# Sequence changes in a minibinder against a YdhG-like domain-containing protein

The target was a YdhG-like domain-containing protein.

Target sequence: MVGKLDSLTFAKKINMRKENFFQPTTSMPTTVDEYLATLPGDVRDALEKLRRTIKSIVPGAEERIAYRIPIFRLERDLVGFSAQRNPQKRLCSFYTMSPPLVKAMKKDLQNYRVSGATIHFIPEKPLPAALVKKIVRARVKELSVKARKYKS

Starting binder sequence: MEEILESPEAIRKFLRRDIPPSMLYRVFSRFLSILEILLEQGLVDPRQFIKVFMEEFGLSAENREAFKRFMKEYAPEEAEEYEDVIQ

In silico complex, binder last:
């Protein structure tokens, strides 16, 4: 088991250009719209709001499914979001993909549940748009990818 | 860094080299970020994922110590929870 899984499975996970490494055979969403369509209405609406806020900062970013979840990519993976596996829990995650950023923003995040690089919320208490924008702008700066200097 | 993460052989070569701590922390940051996504989606055993990262990709003794420090600094609950495989 370990020999079969350690090299090939880990290599596919490290090589994250392929979204399809632990797959059911046929029904996994392949677009962000398809992913969101699988969710209960309130969770879907909350994540659509988050998606729109991210897009407002990085309109040139590619939206893709990676790691079975929506990821925004600007040359490199920038941020992502998802619902928890059990949609009945109605828990949402915003993945900053940067443990140092979350640590540096400790004061801004003190009233939110965080884990490493991930921020959790529920649909009734979405992340404020200003906070999401601050995070996305900081991530763009961190990657040395210019946020289309046209905004400055 | 994105190019480095595109093949297993490139990753192994990168992780075996004498690397500045700042570059190691970028690799570790990406690793932890991906682990969190996969855990929340129920796609991996966290101990197995960490073990594969540390053992199968040839982290040197110094890079393993750097990873332990990184995990204690940025993911202290996970560092404590998975101490047995990070050691």
């Amino acid at each position: 088991m370990v020999g079969k899984l350690d090299s090939l499975t880990f290599a596919k996970k490290i090589n994250m250009r392929k979204e399809n490494f632990f797959q059911p055979t046929t029904s996994m969403p392949t677009t962000v719209d398809e992913y969101l369509a699988t969710l209960p209405g309130d969770v879907r609406d909350a994540l659509e709001k988050l998606r729109r806020t991210i897009k407002s900062i990085v309109p040139g970013a590619e939206e893709r499914i990676a790691y079975r979840i929506p990821i925004f990519r600007l040359e490199r993976d920038l941020v992502g979001f998802s619902a928890q596996r059990n949609p009945q829990k109605r828990l949402c995650s915003f993945y900053t993909m940067s443990p140092p950023l979350v640590k540096a923003m400790k004061k801004d995040l003190q009233n939110y549940r965080v884990s490493g690089a991930t921020i959790h919320f529920i649909p009734e208490k979405p992340l404020p748009a200003a906070l999401v924008k601050k995070i996305v702008r900081a991530r763009v700066k961190e990657l040395s990818v210019k946020a289309r200097k046209y905004k400055s | 860094m994105e190019e480095i993460l595109e093949s297993p052989e490139a990753i192994r070569k990168f992780l075996r080299r004498d690397i500045p701590p700042s570059m190691l922390y970028r690799v570790f940051s990406r690793f932890l970020s991906i682990l969190e996504i996969l855990l929340e989606q129920g796609l991996v055993d966290p101990r197995q994922f960490i073990k594969v990262f540390m053992e199968e990709f040839g982290l040197s003794a110094e890079n393993r110590e750097a990873f332990k420090r990184f995990m204690k600094e940025y993911a202290p609950e996970e560092a404590e929870e998975y101490e047995d495989v990070i050691q």

All structures and binding outcomes described here were computed by a predictive model, not measured.

Mutant 1. The starting binder, as the first parent sequence, received Glu6→Ser, Pro8→Glu, Leu24→Pro and Ser33→Asn. Only Ser33 had made steady contact, resting on target Met97 and hydrogen-bonding to its backbone. The mutant was predicted to bind far less tightly than the parent sequence. Asn33 kept both interactions, but the binder shifted and lost Leu43's contact with target Arg68 and a hydrogen bond to target Lys103. Proline may have distorted binder helix 2, although no change was tested alone.

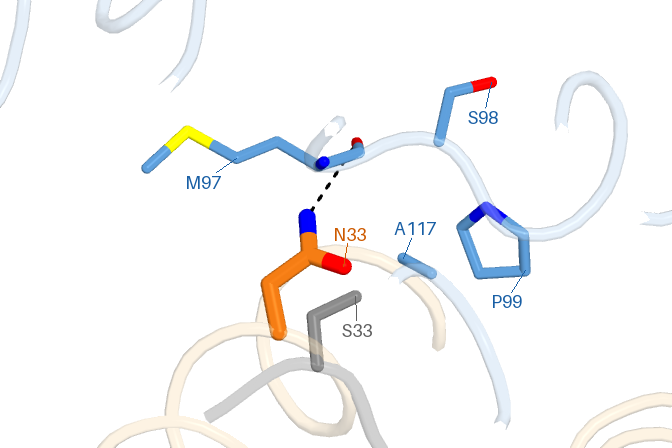
Ser33→Asn beside target Met97, Ser98 and Pro99, with the old side chain gray, the new one orange and target residues blue. Here and below, any dashes link polar atoms that lie close in one sampled model; the text goes by what most predictions agree on, which may be fewer bonds.

Mutant 2. Glu36→Val replaced a helix 2 residue that hydrogen-bonded to target Thr118 and the backbone of target Gly116 and Ala117. Modelled binding fell far below that of the parent sequence. Val36 merely leaned on Thr118, and the likely cause was that its short, nonpolar side chain could not hydrogen-bond to this target segment.

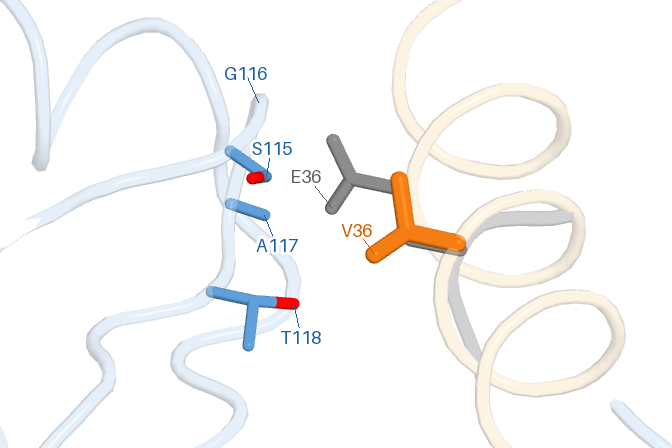
Glu36→Val beside target Gly116, Ala117 and Thr118.

Mutant 3. Glu6→Lys and Pro8→Glu, at positions without steady contacts, accompanied Ser29→His and Ile37→Val in helix 2. Ser29 had touched target Pro99, and Ile37 target Tyr67, Ile69 and Tyr95. Predicted binding worsened. Val37 kept the same partners and His29 also reached target Pro100, but binder Phe70 left Pro99. Crowding by histidine or looser packing by valine could have been responsible.

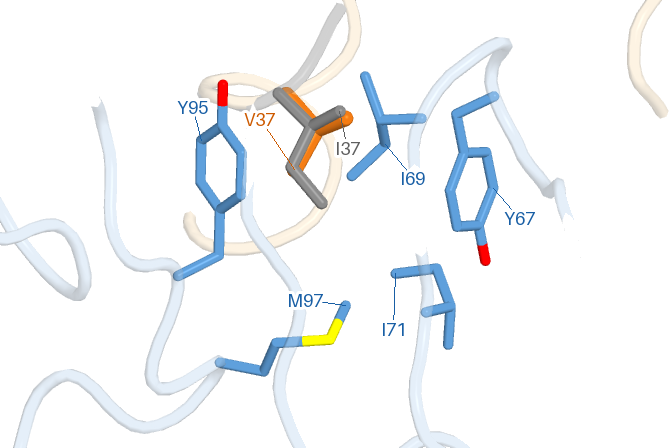
Ile37→Val among target Tyr67, Ile69 and Tyr95.

Mutant 4. Glu36→Gln removed the charge from the residue bonded to target Gly116, Ala117 and Thr118. The mutant was expected to bind about as well as the parent sequence, which was retained. Gln36 hydrogen-bonded to target Ser115, Ala117 and Thr118, suggesting that a neutral polar group of similar reach could serve in this background.

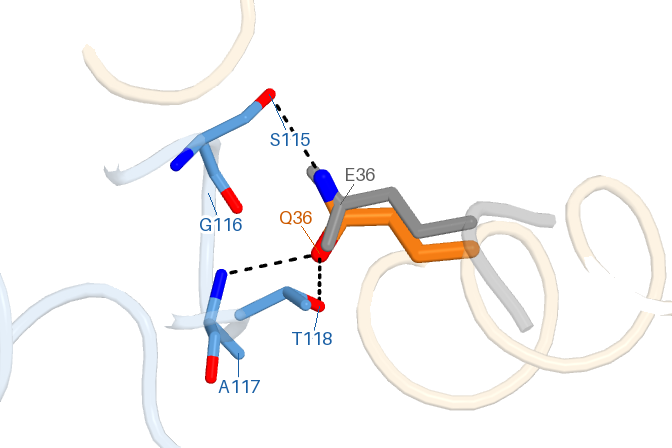
Glu36→Gln beside target Ser115, Ala117 and Thr118.

Mutant 5. Glu2→Pro altered the binder's N-terminal loop, where Glu2 grazed target Arg76. In the model, binding moved neither up nor down appreciably, and the change was not kept. Pro2 found no lasting partner, so the glutamate's marginal contact had probably contributed little.

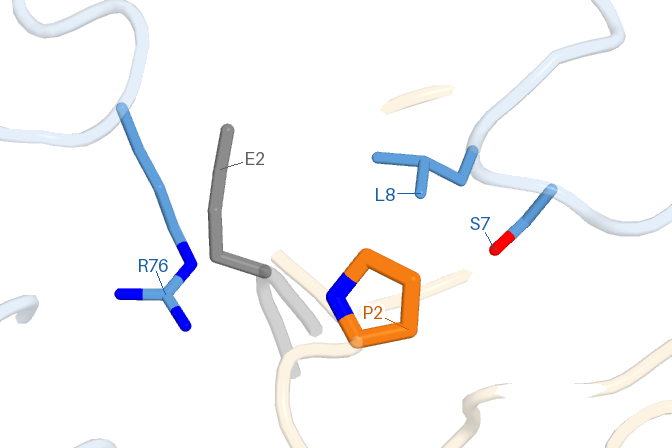
Glu2→Pro near target Ser7, Leu8 and Arg76, with the old binder superposed on the new pose.

Mutant 6. Glu6→Ser and Pro8→Glu were combined with Glu40→Asp and Tyr74→Asp. Glu40, in helix 2, had hydrogen-bonded to target Ser93, Tyr95 and His120, while Tyr74, in helix 4, lay against target Pro99, Pro100 and Lys103. Computed binding weakened. Asp40 lost the His120 bond, and Asp74 exchanged the ring's packing for a salt bridge to Lys103. Binder Glu8 paired with target Lys13, but the new charge pairs may not have repaid the lost packing on the prolines.

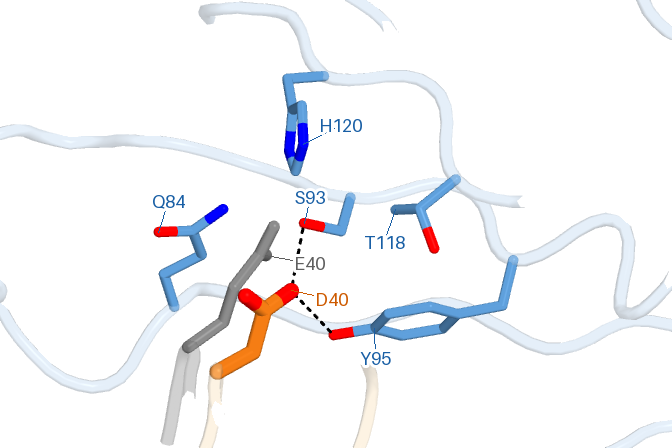
Glu40→Asp among target Gln84, Ser93, Tyr95 and His120.

Mutant 7. Glu40→Pro removed the side chain bonded to target Ser93, Tyr95 and His120. The mutant was predicted to bind roughly as tightly as the parent sequence, which stayed in place. Pro40 only brushed target Arg85, while binder Gln41 left target Ile69 and Ser82 to bond with the backbone of target Tyr67. The contacts did not explain this tolerance, though it suggested that the Glu40 bonds were dispensable.

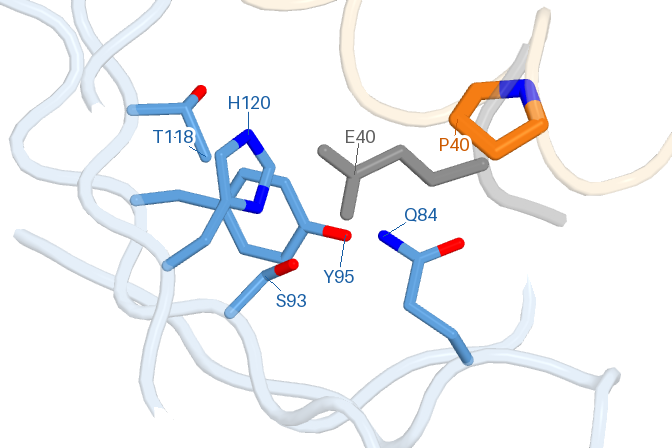
Glu40→Pro beside target Ser93, Tyr95 and His120.

Mutant 8. Glu2→Asn placed a neutral amide where glutamate had grazed target Arg76. According to the model, binding rose, and this mutant became the parent sequence. Asn2 had no steady contact, but in the shifted pose binder Asp18 gained a hydrogen bond to target Tyr67. The benefit may have been indirect; charge removal alone seemed insufficient, since proline had brought no gain.

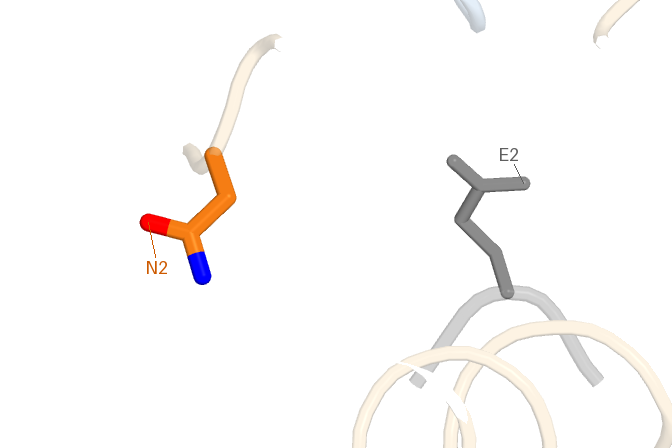
Glu2→Asn, with the old binder superposed on the new pose and no target residue near enough to draw.

Mutant 9. Helix 2 received Tyr25→Glu, Arg26→Gly, Ile34→Leu and Leu39→Phe. Arg26 had lain against target Lys146 and Tyr150, Ile34 and Leu39 had skimmed target Tyr67 and Arg85 respectively, and Tyr25 had no steady partner. Predicted binding worsened sharply. Gly26 made no lasting contact, and although Leu34 packed against Tyr67, binder Phe14, Asp18 and Arg30 lost interactions with that tyrosine. These losses, or a helix loosened by glycine, could have caused the decline.

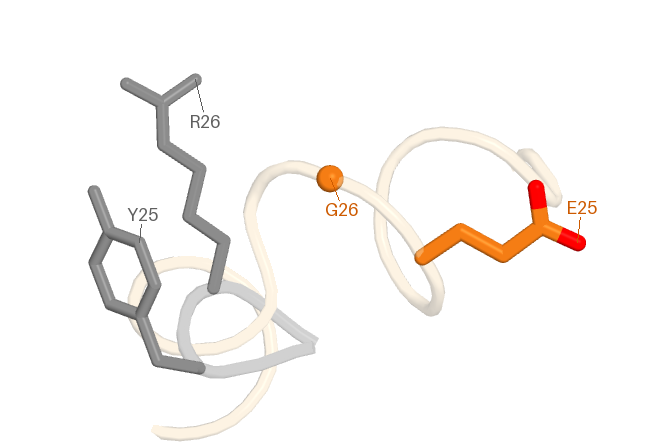
Arg26→Gly and Tyr25→Glu, with the old binder superposed on the new pose and no target residue in range.

Mutant 10. Ile34→Phe enlarged a side chain that had only just reached target Tyr67. The mutant was expected to bind less tightly than the parent sequence. Phe34 packed against target Tyr67 and Asp77, but binder Asp18 and Arg30 lost their hydrogen bonds to Tyr67, and Arg30 its salt bridge to Asp77. The ring apparently displaced polar interactions that it could not replace.

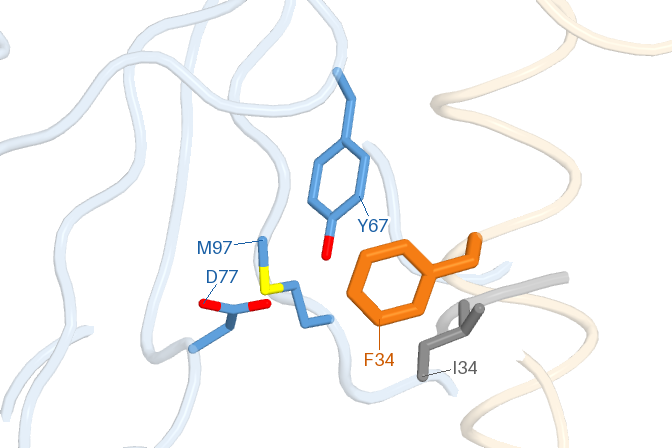
Ile34→Phe among target Tyr67, Asp77 and Met97.

Mutant 11. Tyr74→Arg replaced the ring covering target Pro99, Pro100 and Lys103. Modelled binding dropped far below that of the parent sequence. Arg74 gained a backbone hydrogen bond with target Gly116, but lost Pro100 and brought its positive charge close to Lys103. Repulsion probably compounded the loss of aromatic packing.

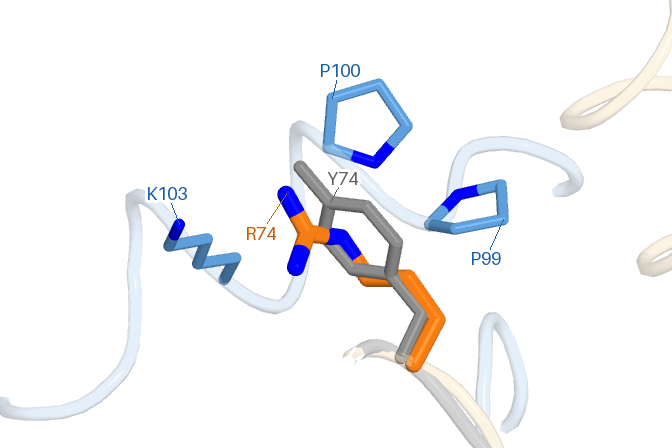
Tyr74→Arg beside target Pro99, Pro100 and Lys103, with the old binder superposed on the new pose.

Mutant 12. Phe14→Glu, Asp18→Gly, Gln41→Arg and Glu73→Ile were made together. Phe14 and Asp18, in helix 1, had engaged target Tyr67, Gln41 had contacted target Ile69 and Ser82, and Glu73 target Lys103. Predicted binding deteriorated greatly. The model could not place the binder reliably, so no new contacts could be assigned. Disturbing several interface sites at once was a plausible cause.

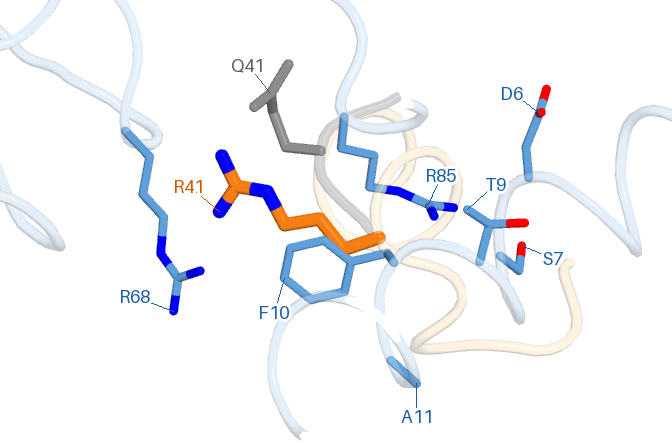
Gln41→Arg, laid onto the parent pose, near target Phe10, Arg68 and Arg85.

Mutant 13. Tyr74→Asn put a small amide in place of the ring on target Pro99, Pro100 and Lys103. The mutant was predicted to bind more weakly than the parent sequence. Asn74 touched only Pro99, and binder Phe14 and Asp18 lost their interactions with target Tyr67. Because no charge was introduced, the result suggested that the ring's broad surface mattered in itself.

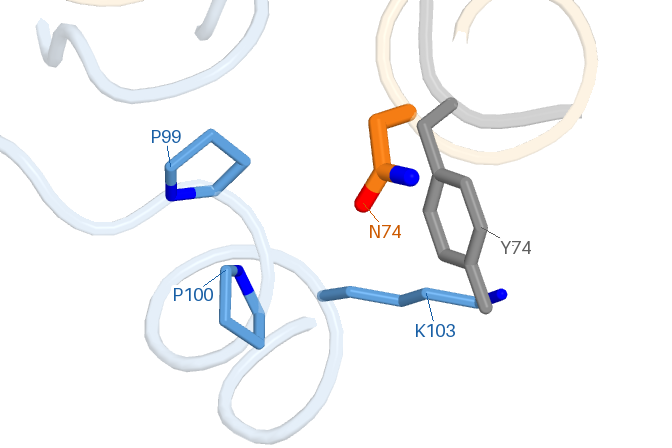
Tyr74→Asn beside target Pro99, Pro100 and Lys103, with the old binder superposed on the new pose.

Mutant 14. Ile34→Lys introduced a positive charge where isoleucine had skimmed target Tyr67. In the model, binding moved downward from that of the parent sequence. Lys34 found no steady partner, and binder Asp18 and Arg30 lost the same bonds as with phenylalanine. Lysine may have repelled Arg30, one helical turn away, without replacing its interactions.

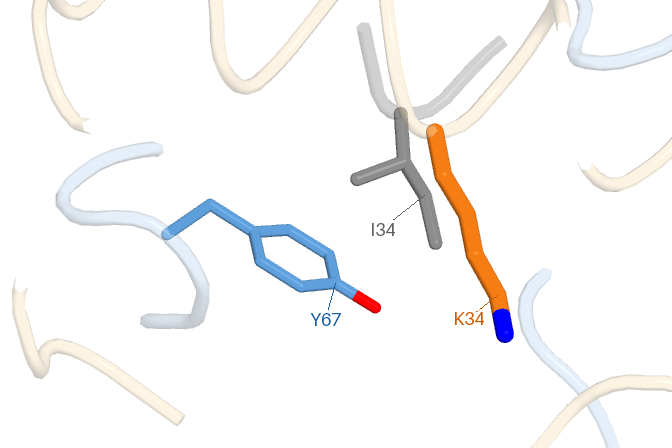
Ile34→Lys beside target Tyr67.

Mutant 15. Glu36→Gln recurred, now alongside binder Asn2, at the residue bonded to target Gly116, Ala117 and Thr118. Computed binding worsened. Gln36 made the same contacts as in mutant 4, but the pose shifted and binder Phe14, Asp18 and Arg30 lost their hold on target Tyr67. The cost of glutamine therefore appeared to depend on the rest of the binder.

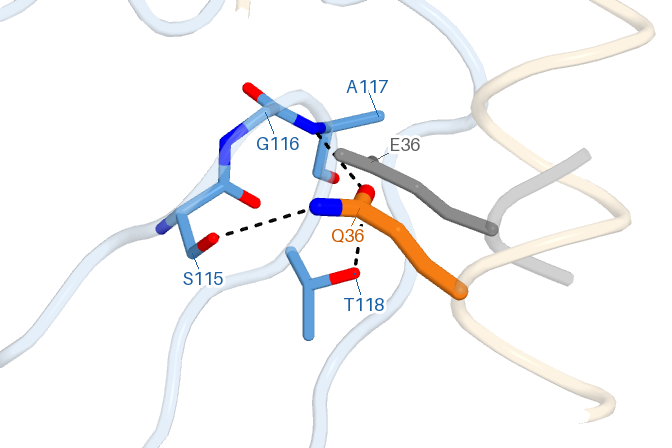
Glu36→Gln beside target Ser115 through Thr118, with the old binder superposed on the new pose.

Mutant 16. The changes were Asp18→Ser, Arg26→Phe, Glu40→Met and Gln41→Asn. The old residues' hydrogen-bond partners included target Tyr67, Tyr150, Tyr95 and Ser82, respectively. The mutant was expected to bind less tightly than the parent sequence. Asn41 bonded to Ser82 and Tyr95, but Ser18 lost contact, and Phe26 and Met40 offered only packing. Lost hydrogen bonds probably contributed, though mutant 7 argued against blaming those of Glu40 alone.

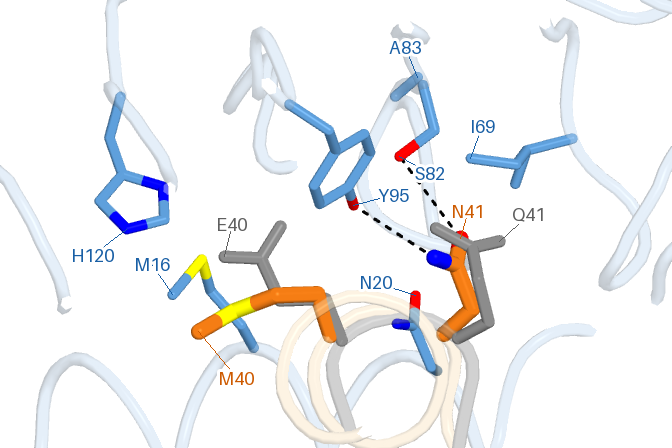
Glu40→Met and Gln41→Asn near target Ser82, Tyr95 and His120, with the old binder superposed on the new pose.

Mutant 17. Met23→Ser altered the loop before helix 2, where methionine lightly touched target Tyr150. Modelled binding moved upward, and the change joined Asn2 in the parent sequence. Ser23 made no steady target contact, leaving the gain unexplained by the interface. Serine often caps the start of a helix and might have done so here.

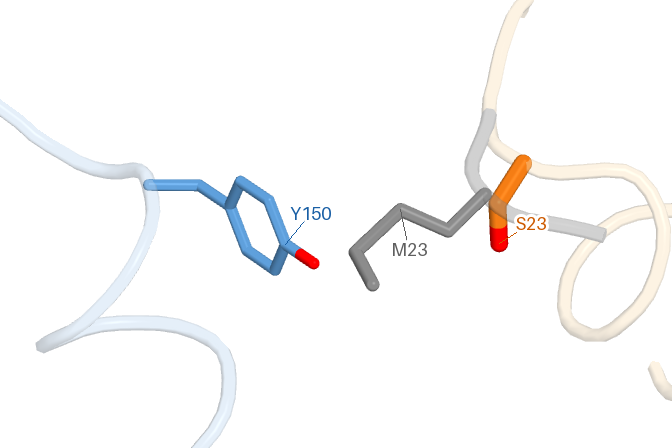
Met23→Ser near target Tyr150.

Mutant 18. Ile37→Lys, Leu38→Val, Glu73→Leu and Tyr74→Lys were combined. Ile37 had packed among target Tyr67, Ile69 and Tyr95, with Leu38 also on Tyr67. Glu73 and Tyr74 had met target Lys103, and Tyr74 the nearby prolines too. Predicted binding worsened severely, and no dependable pose emerged. Lysine was probably ill suited both to the hydrophobic patch and to the vicinity of Lys103, but the effects could not be separated.

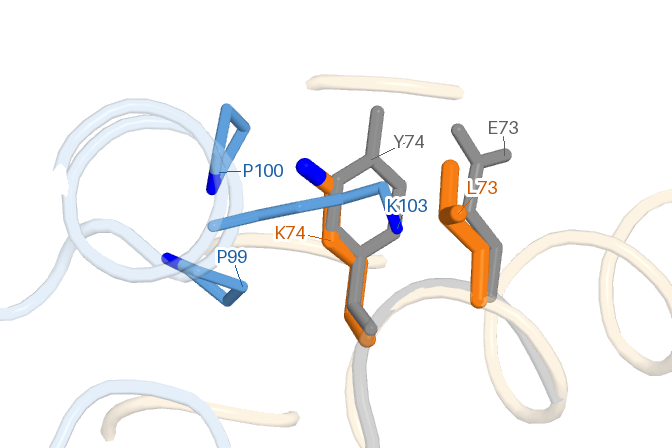
Tyr74→Lys and Glu73→Leu, laid onto the parent pose, beside target Pro99, Pro100 and Lys103.

Mutant 19. Ile4→Pro, Asp18→Lys, Arg30→Gln and Ile34→Tyr were introduced together. Ile4 had grazed target Arg17 and Arg68, and Ile34 target Tyr67. Asp18 and Arg30 had hydrogen-bonded to Tyr67, with Arg30 also paired to target Asp77. The mutant was predicted to bind more tightly than the parent sequence, and all four changes were kept. Lys18 bonded to Tyr67 and took over the Asp77 salt bridge, despite lying near target Arg73. Tyr34 packed against target Tyr67 and Met97 and hydrogen-bonded to Asp77, while Pro4 and Gln30 made only glancing contacts. Unlike Phe34 or Lys34 alone, this combination seemed to replace the polar interactions it removed, although no single change could be credited.

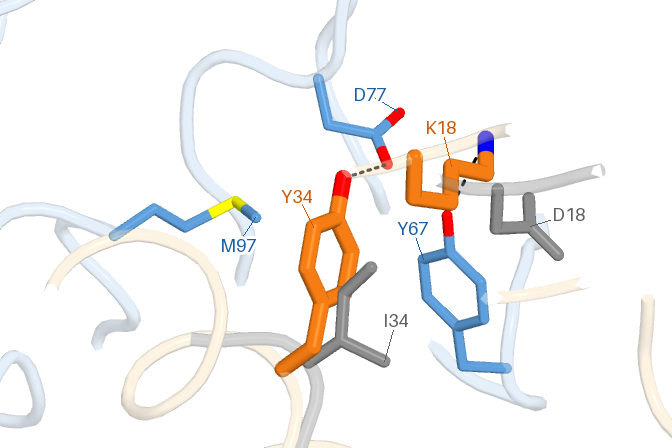
Asp18→Lys and Ile34→Tyr among target Tyr67, Asp77 and Met97.

Mutant 19 was the best design overall, with a confidently modelled interface and far better predicted binding than the starting binder. It carried Glu2→Asn, Ile4→Pro, Asp18→Lys, Met23→Ser, Arg30→Gln and Ile34→Tyr.

Final binder sequence: MNEPLESPEAIRKFLRRKIPPSSLYRVFSQFLSYLEILLEQGLVDPRQFIKVFMEEFGLSAENREAFKRFMKEYAPEEAEEYEDVIQ

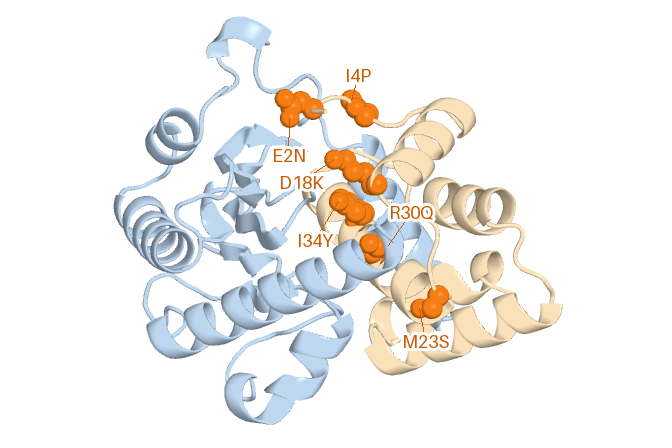
The final complex, with the target pale blue, the binder pale orange and side chains that differ from the start as orange spheres.

The predictions favored a binder that laid helix 2 across the target, supported by helices 1 and 4. Single changes pointed to glutamate at binder position 36, hydrogen-bonding to target Gly116 through Thr118, and tyrosine at 74, covering target Pro99, Pro100 and Lys103. Around target Tyr67 and Asp77, the favored arrangement combined hydrophobic packing from binder Phe14, Ile37 and Leu38 with polar bonds from Lys18 and Tyr34, the latter two tested only alongside Pro4 and Gln30. Asparagine at 2 and serine at 23 were preferred in the binder loops, and Asn2 reached the backbone of target Tyr67 and Arg68 in the final model. Binder Glu40 appeared replaceable despite its hydrogen bonds. The predictions disfavored a short nonpolar side chain at 36, small or charged residues at 74, and changes at 34 that broke the polar bonds to target Tyr67 and Asp77 without supplying new ones.